The target is the enhanced intracellular survival protein domain-containing protein from Cohnella.

Target sequence: MSRIVDVERFIEPYSFAASEREDVLAIRVEDERADWNDGWFRLTIPANGRSALVERTEMAAPGIPSAACDIQTWTAMLAGGRRPAAFASVGRLKAEEEALAIMERRIPRGPTYLADFF

Starting nanobody, numbered sequentially along the chain: QVQLQESGGGLVQAGGSLRLSCAASGYTSNIYLMAWYRQAPGKEREFVAAISSGGSTEYADSVKGRFTISRDNAKNTVYLQMNSLKPEDTAVYYCAALVEDGLKLRWYWGQGTQVTVSS

Folding the sequences together gives this model.
């Protein structure tokens, strides 16, 4: 069973791909089984991709790229090796263009190790 | 195409009240949230209040306790009740919405409604 149990704790050790700058995006995660995962989160990814921060928030905001998906899609992208663009093309991920670009750039294409949170 | 129409702005004396409305039309999918922003002369546009489709609300610190955002889902209309108005609340108030537009999300904005609070 591959399901992110705690969005905030999963992100802390996660290694995102490096980039020239910090990226910030807002993610609406729908989780009908875990209320603590169900809501809006602000994800801050440092340039080096390490020690990313996720914080529960009440809302998206103009100027911060936004996306929305369920917890299964979130898990599949971060841990399951499935690409954000593939989910966007079938409507499982709803995103502003820049949010999708950030996710495609920052989520690694290689194998993802999930041992710390199952 | 999504359109947002604000109404209810005007001139009011300090301490008074106004109720702004924002009606959304032309959408085909979910509106994830609707929000109010304002812009005073010479200042940057600032957040005022937001309400999600699920009813969660958020307020800027400067308006907490005085302003209330609410929605009528049957009409896809959002209201901003503004009480205990102060001259510093004078601004153009803009409605904004984050809307599912096809397979992606997009922000839409209204044209704004003027609120003027005289002392």
């Amino acid at each position: 069973m591959s399901r992110i149990v705690d969005v905030e704790r999963f992100i802390e050790p996660y290694s995102f791909a490096a980039s020239e700058r910090e990226d910030v995006l807002a993610i609406r995660v729908e989780d009908e089984r875990a209320d603590w995962n169900d809501g809006w989160f602000r994800l801050t990814i440092p340039a080096n991709g390490r020690s990313a921060l996720v914080e529960r928030t009440e809302m998206a905001a103009p100027g911060i790229p936004s996306a929305a998906c369920d917890i299964q899609t979130w898990t599949a992208m971060l841990a399951g090796g499935r690409r954000p663009a593939a989910f966007a093309s079938v409507g499982r991920l709803k995103a502003e263009e820049e949010a999708l670009a950030i996710m495609e750039r920052r989520i690694p294409r290689g194998p993802t190790y999930l041992a710390d949170f199952f | 195409q999504v359109q947002l129409q604000e109404s209810g702005g005007g001139l009011v004396q300090a301490g008074g009240s106004l109720r702004l409305s924002c009606a959304a039309s032309g959408y085909t999918s979910n509106i994830y949230l609707m929000a109010w922003y304002r812009q005073a002369p010479g200042k940057e546009r600032e957040f005022v209040a937001a309400i999600s489709s699920g009813g969660s609300t958020e307020y800027a610190d400067s308006v907490k306790g005085r302003f209330t955002i609410s929605r009528d889902n049957a009409k896809n209309t959002v209201y901003l009740q503004m009480n205990s108005l102060k001259p510093e609340d004078t601004a153009v108030y803009y409605c904004a919405a984050l809307v599912e537009d096809g397979l992606k999300l997009r922000w839409y904005w209204g044209q704004g409604t003027q609120v003027t609070v005289s002392s």

Nothing here comes from an assay: every structure and every effect on binding is a model's prediction.

## Trial 1: Two hydrophobic residues in CDR3

Would the variant with L98M and W107F bind better or worse than the starting design, our first baseline?

Result: Worse, the model predicts.

In the baseline, the binder's Leu98 rests on target Trp40, and its Trp107 covers the target loop from Ala60 to Pro62. The variant has no reliable pose, so contacts cannot tell us which edit is responsible. Neither is kept.

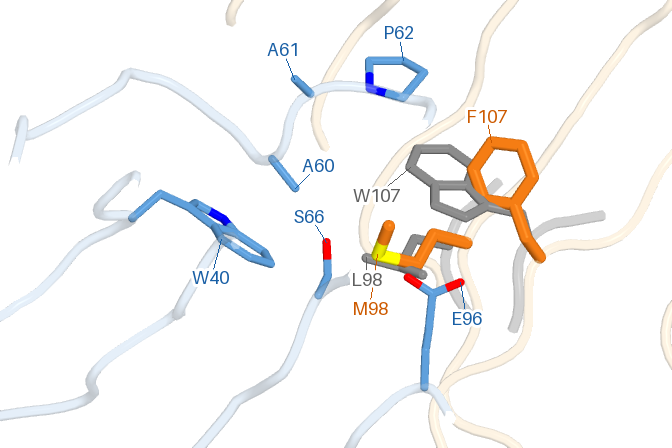
W107F and L98M near target Trp40 and Ala60 to Pro62, with old side chains in gray, new ones in orange and target residues in blue. Only one of the repeated predictions is pictured each time, with dashes for its possible hydrogen bonds; the text goes by what most predictions agree on, which may be fewer bonds.

## Trial 2: Two hydroxyls in CDR2

What happens to binding if we go with S56A and T57V?

Result: Predicted binding improves, and this becomes the baseline.

The binder's Ser56 and Thr57 only graze target Glu58. Their replacements both brush target Met59, whose greasy side chain may prefer nonpolar neighbors. Elsewhere, binder Tyr32 gains contact with target Arg28, and the binder's Glu58 stops pressing against the target's Glu58, possibly easing repulsion. The two edits share the credit.

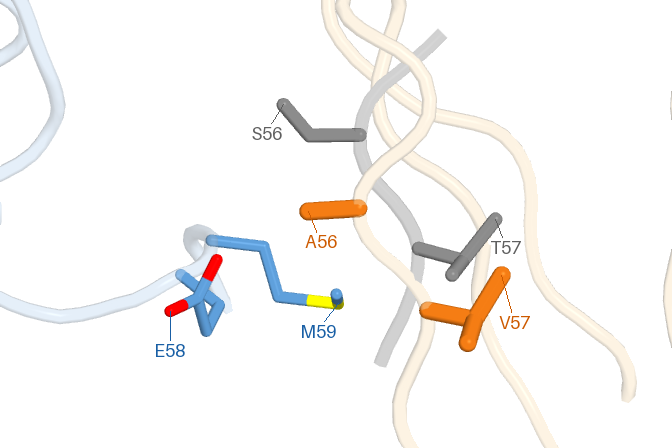
S56A and T57V beside target Glu58 and Met59.

## Trial 3: Positions 30 and 103

Where does the variant with N30G and L103F land relative to the baseline?

Result: On par in the prediction, so the baseline stays.

Position 30 in CDR1 makes no lasting contact either way. In CDR3, Leu103 skims the target, while the larger Phe103 settles against target Ser89, Val90 and Gly91. That closer fit brings the pair no evident benefit.

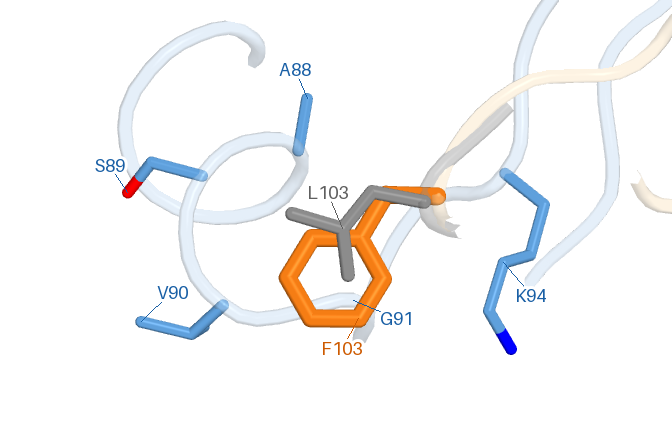
L103F with target Ser89, Val90 and Gly91.

## Trial 4: A shorter side chain at 33

Were the binder to carry L33V, how would it fare?

Result: Likely better, by the model's estimate. The edit joins the baseline.

Leu33 in CDR1 lies against target Met59 and Ala60, whereas Val33 keeps only Met59. Binder Ser52 now meets that methionine and binder Glu58 leaves it, while binder Tyr32 loses target Arg28. A smaller side chain may let the binder settle more comfortably around Met59.

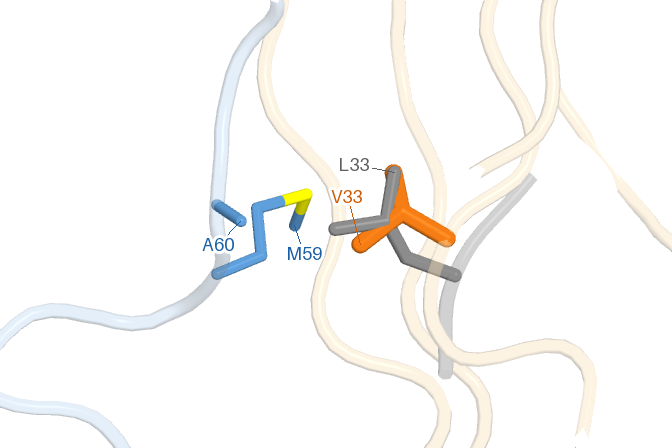
L33V next to target Met59 and Ala60.

## Trial 5: Neighbors in CDR3

Do K104Q and L105F sacrifice binding strength?

Result: Yes, predicted strength falls, and both are dropped.

The binder's Lys104 forms a salt bridge with target Glu97, which neutral glutamine cannot replace. Phe105 keeps the leucine's packing and adds target Ala68, but loses a backbone-to-backbone hydrogen bond with target Ala95. Either loss could explain the decline.

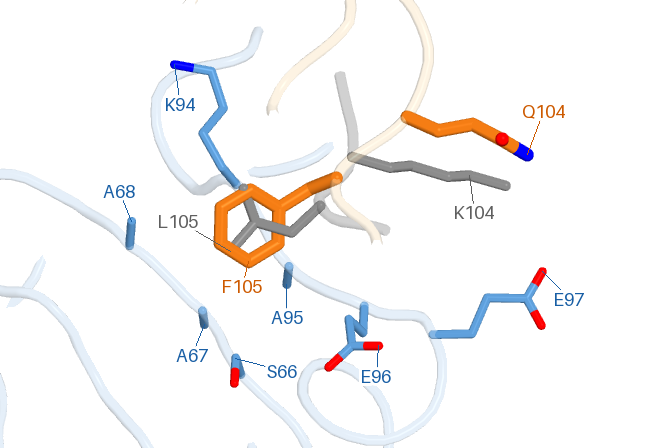
L105F and K104Q with target Ser66 to Ala68 and Lys94 to Glu97.

## Trial 6: One ring out, another in

Is the variant with Y32V and A56W a stronger binder?

Result: No, it is predicted to be far weaker.

Tyr32 in CDR1 normally sits against target Trp40 and Ala68, and Ala56 in CDR2 lightly touches target Glu58 and Met59. Removing one ring may cost packing, and adding the other may cause crowding. With no dependable pose for the variant, both remain guesses.

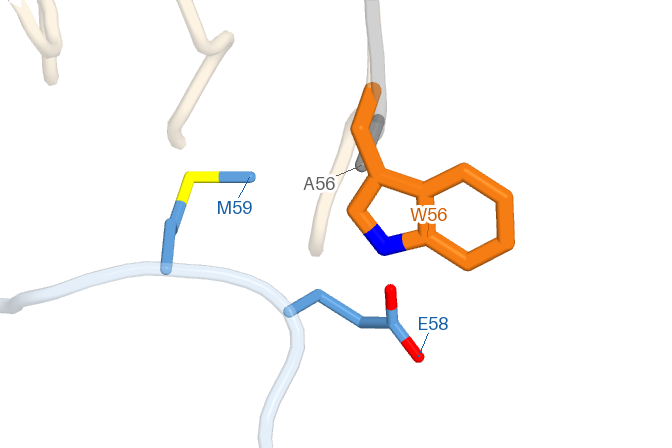
A56W near target Glu58 and Met59.

## Trial 7: Tyrosine at 100

Would the E100Y variant bind better or worse than the baseline?

Result: Neither; modelled binding is about the same, and the baseline stands.

Glu100 in CDR3 both lies against target Lys94 and pairs with its charge. Tyrosine gives up the salt bridge but keeps the packing, and binder Leu105 picks up target Glu96. The salt bridge seems replaceable.

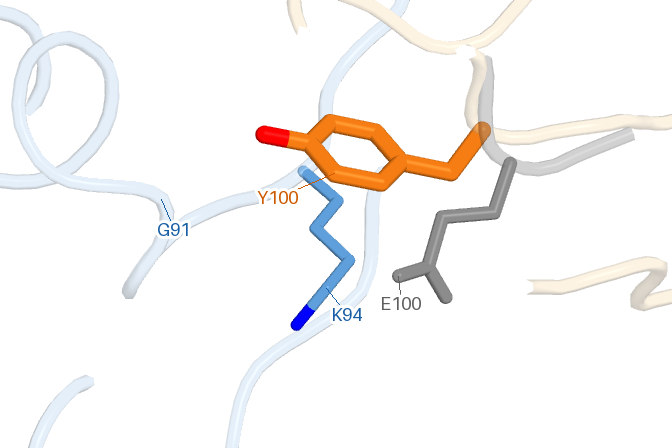
E100Y with target Gly91 and Lys94.

## Trial 8: A charge at 98

What happens to binding with L98D?

Result: Predicted binding gets much weaker.

The binder loses Leu98's hydrophobic contact with target Trp40. Aspartate makes a hydrogen bond to target Ser66, but also brings a negative charge close to target Glu96. The new bond probably cannot pay for both lost packing and repulsion.

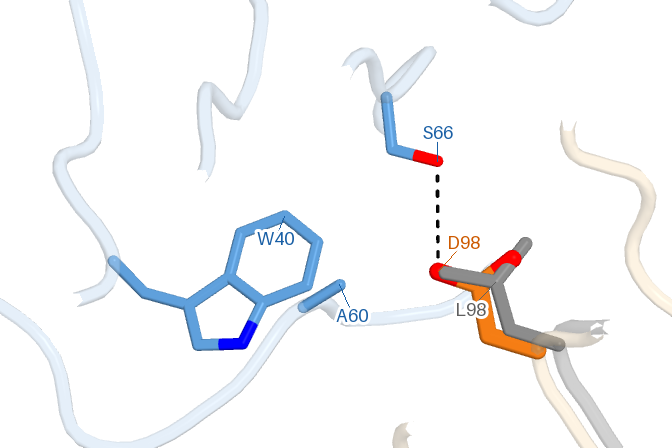
L98D among target Trp40, Ala60 and Ser66.

## Trial 9: Positions 32 and 52

Where do Y32F and S52M put the design relative to the baseline?

Result: Far below it, in the model.

Without the hydroxyl, binder Phe32 keeps target Ala68 but loses Trp40. Met52 in CDR2 contacts target Met59, as serine did, but binder Val33 loses that methionine while framework Phe47 gains it. The Glu58 residues of the two chains also come close. Either edit could be to blame.

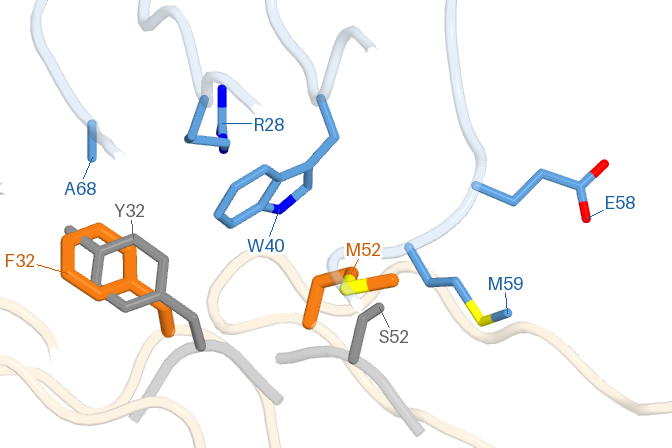
Y32F and S52M with target Trp40, Glu58, Met59 and Ala68.

## Trial 10: Two tyrosines in CDR3

Were the binder to carry K104Y and W107Y, how would it fare?

Result: It is expected to be on par with the baseline, which stays.

Tyr104 has no salt bridge to target Glu97, and Tyr107 trades the target's Ala60 to Pro62 loop for Glu96. Binder Phe47 replaces Tyr37 against target Pro62, while binder Tyr32 loses target Ala68 and binder Leu98 loses target Trp40. The contacts do not explain why so much change costs so little.

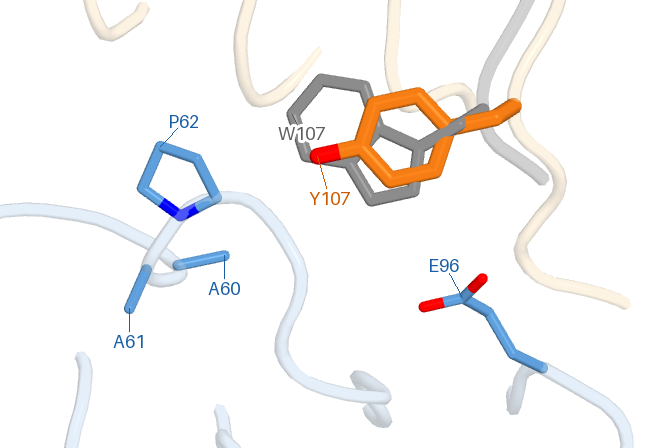
W107Y with target Ala60 to Pro62 and Glu96.

## Trial 11: An isomer at 98

Does L98I sacrifice binding strength?

Result: Yes, the model expects weaker binding.

Isoleucine is about as greasy as leucine but branches closer to the backbone. It misses target Trp40 and only grazes target Ala60, Ser66 and Glu96. Binder Tyr32 regains target Arg28, apparently without making up the difference. Shape seems to matter here as well as hydrophobicity.

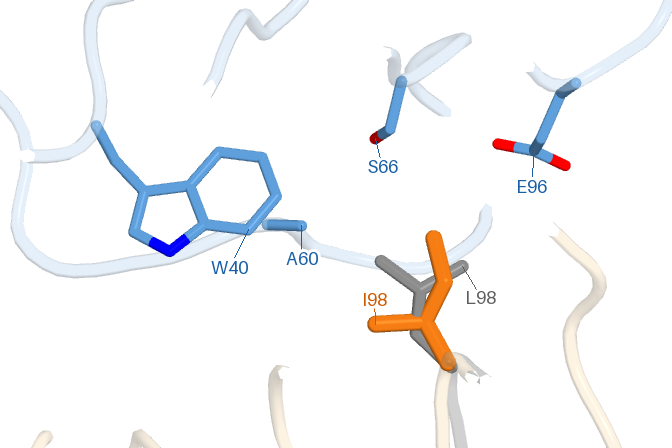
L98I among target Trp40, Ala60, Ser66 and Glu96.

## Trial 12: Tyrosine at 103

Is the L103Y variant a stronger binder?

Result: No, it is predicted to bind about as well, and is not kept.

Like phenylalanine before it, tyrosine turns the leucine's glancing touch into packing against target Ser89, Val90 and Gly91. This patch appears to offer little reward for an aromatic ring.

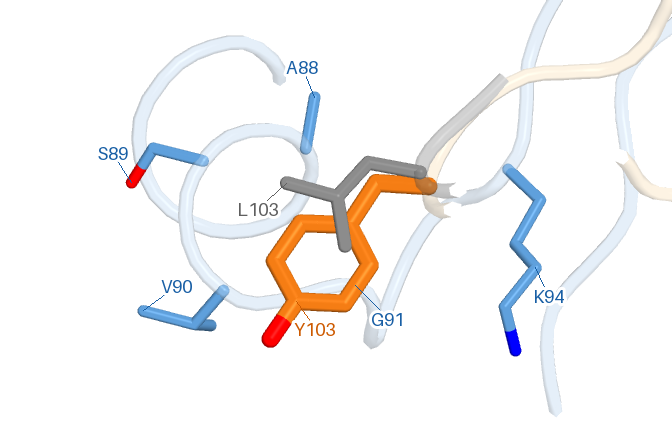
L103Y beside target Ser89, Val90 and Gly91.

## Trial 13: Revisiting 56 and 57

Would the variant with A56S and V57T bind better or worse than the baseline?

Result: Neither; the prediction is about the same, so Ala56 and Val57 stay.

The restored Ser56 forms a hydrogen bond with target Glu58, and Thr57 brushes target Met59 as valine did. Undoing trial 2 has no clear cost now that binder Val33 is present, suggesting that these positions depend on their surroundings.

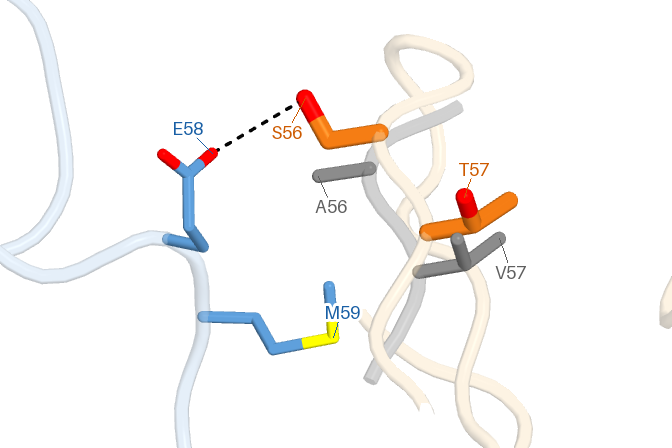
A56S and V57T beside target Glu58 and Met59.

## Trial 14: Positions 54 and 100

What happens to binding if we go with G54D and E100Y?

Result: It improves in the model, and both edits enter the baseline.

Gly54 in CDR2 has no stable contact, but aspartate reaches target Arg28 to form a salt bridge. Tyr100 again keeps the packing on target Lys94 without the charge pair, and binder Leu105 adds target Glu96. Since E100Y alone is neutral on the same baseline, G54D probably supplies the gain, though it is not tried by itself.

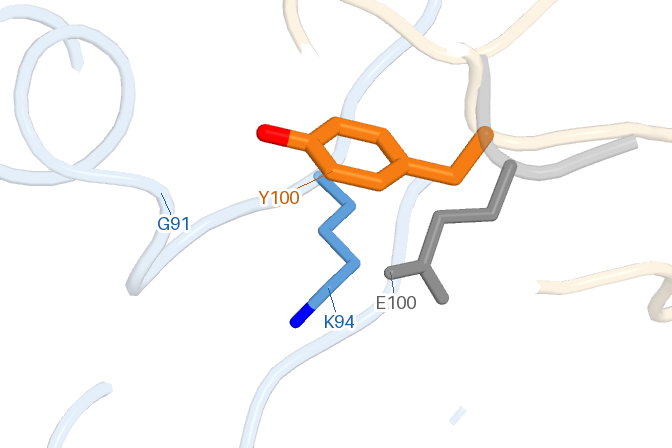
E100Y near target Gly91 and Lys94.

## Trial 15: A hydroxyl at 50

Where does the A50S variant land relative to the baseline?

Result: Below it, by prediction.

Ala50 in CDR2 nestles against target Met59, while the more polar serine hardly touches it. The salt bridge from binder Asp54 to target Arg28 also disappears. A poorer match to the methionine may unsettle the rest of the loop.

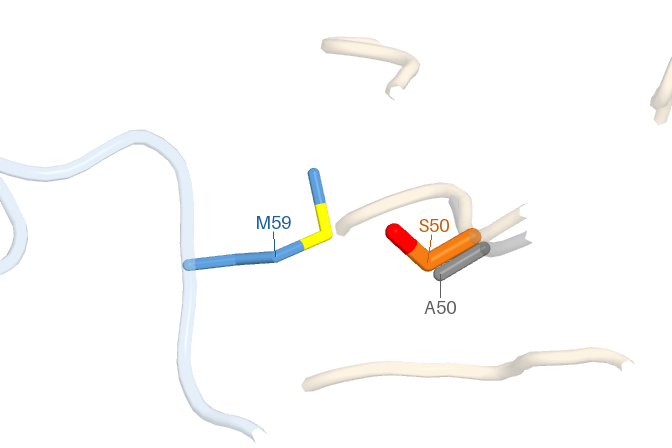
A50S next to target Met59.

## Trial 16: Alanine at 32

How would the binder fare if it carried Y32A?

Result: Likely far worse, according to the model.

In the baseline, binder Tyr32 spans target Arg28, Trp40 and Ala68, a surface that alanine's methyl group is too small to cover. The variant cannot be placed reliably, so lost packing is an inference, but this single edit ties the drop to position 32.

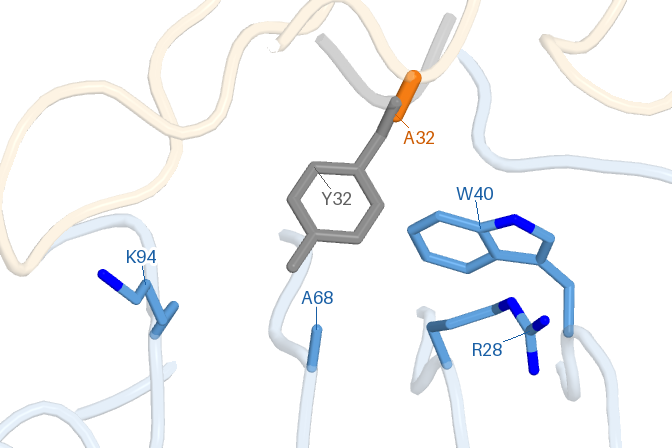
Y32A with target Arg28, Trp40 and Ala68.

## Trial 17: Positions 100 and 105

Do Y100E and L105I give up binding strength?

Result: Yes, computed binding weakens.

Glu100 restores the salt bridge to target Lys94, and binder Gly102 gains a backbone hydrogen bond to that lysine. Ile105 keeps the leucine's packing partners but loses the backbone bond to target Ala95. Because glutamate and tyrosine perform alike in trial 7, L105I is the likelier cause.

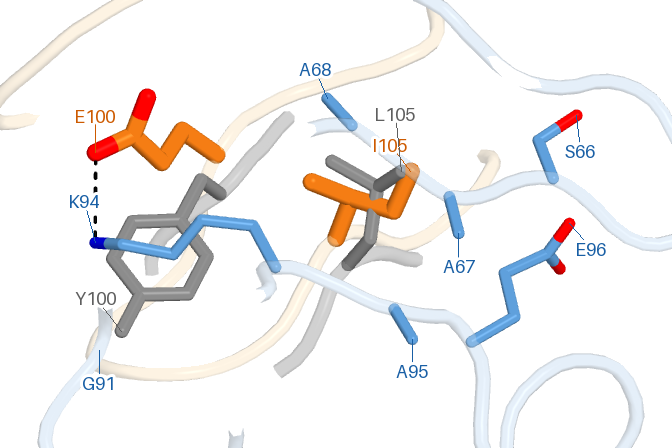
L105I and Y100E with target Ser66, Ala67 and Lys94 to Glu96.

## Trial 18: Serine at 56

Is the A56S variant a stronger binder?

Result: No, it is predicted to be weaker.

Both side chains only skim target Glu58 and Met59, yet binder Asp54 loses its salt bridge to target Arg28. That indirect loss may explain the contrast with trial 13, where Ser56 arrives alongside Thr57 and there is no such bridge to disturb.

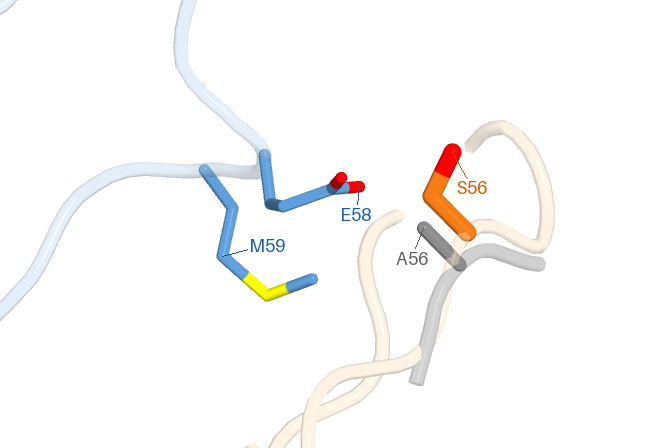
A56S near target Glu58 and Met59.

## Trial 19: Positions 32 and 50

Would the variant with Y32D and A50I bind better or worse than the baseline?

Result: Far worse, the model predicts.

Asp32 retains only a faint touch on target Trp40, while Ile50 still contacts target Met59. The binder loses its salt bridge to target Arg28, its packing on Glu97 and its backbone bond to Ala95. New contacts with target Pro62, Ala68 and Lys94 do not appear to compensate. Trial 16 makes the missing tyrosine a plausible cause, though A50I may contribute.

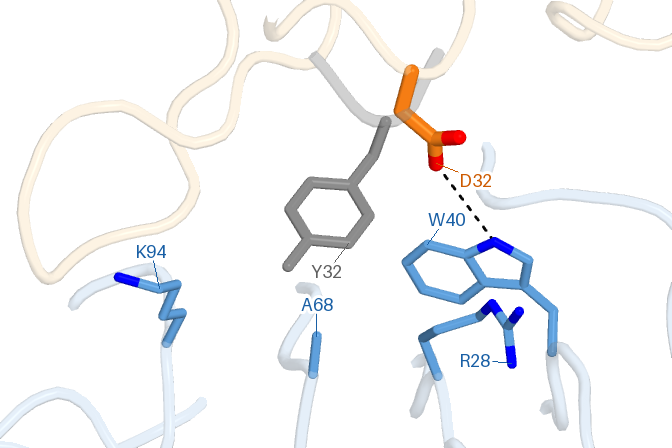
Y32D with target Arg28, Trp40 and Ala68.

## What this target wants

The best design comes from trial 14 and carries L33V, G54D, S56A, T57V and E100Y. It is predicted to bind far better than the start, with a confidently modelled interface.

Final sequence: QVQLQESGGGLVQAGGSLRLSCAASGYTSNIYVMAWYRQAPGKEREFVAAISSDGAVEYADSVKGRFTISRDNAKNTVYLQMNSLKPEDTAVYYCAALVYDGLKLRWYWGQGTQVTVSS

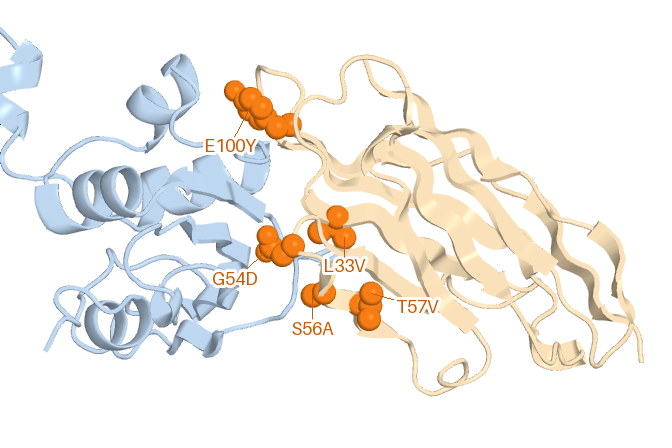
The final complex, with the target in pale blue, the binder in pale orange and side chains that differ from the start as orange spheres.

The predictions favor tyrosine at binder position 32 and leucine at 98, both against target Trp40. Every variant that replaces either fares worse, even with a close chemical relative. Around target Met59, they favor compact, mostly nonpolar binder residues: Val33, Ala50 and Ser52, with Ala56 at the edge. An aspartate at 54 appears to help by pairing with target Arg28.

In CDR3, they favor Leu105 and its backbone hydrogen bond to target Ala95. The binder's Lys104 pairs with target Glu97, and its Trp107, Tyr37 and Trp109 gather around target Pro62, although tyrosines at 104 and 107 together are tolerated. Position 100 accepts glutamate or tyrosine, and a ring at 103 adds no clear benefit.

The changes to avoid, on these predictions, are losing Tyr32, putting an acid or a differently branched side chain at 98, adding hydroxyls at 50 or 56 once Asp54 is present, and replacing Leu105 with a residue that keeps the packing but gives up the backbone bond.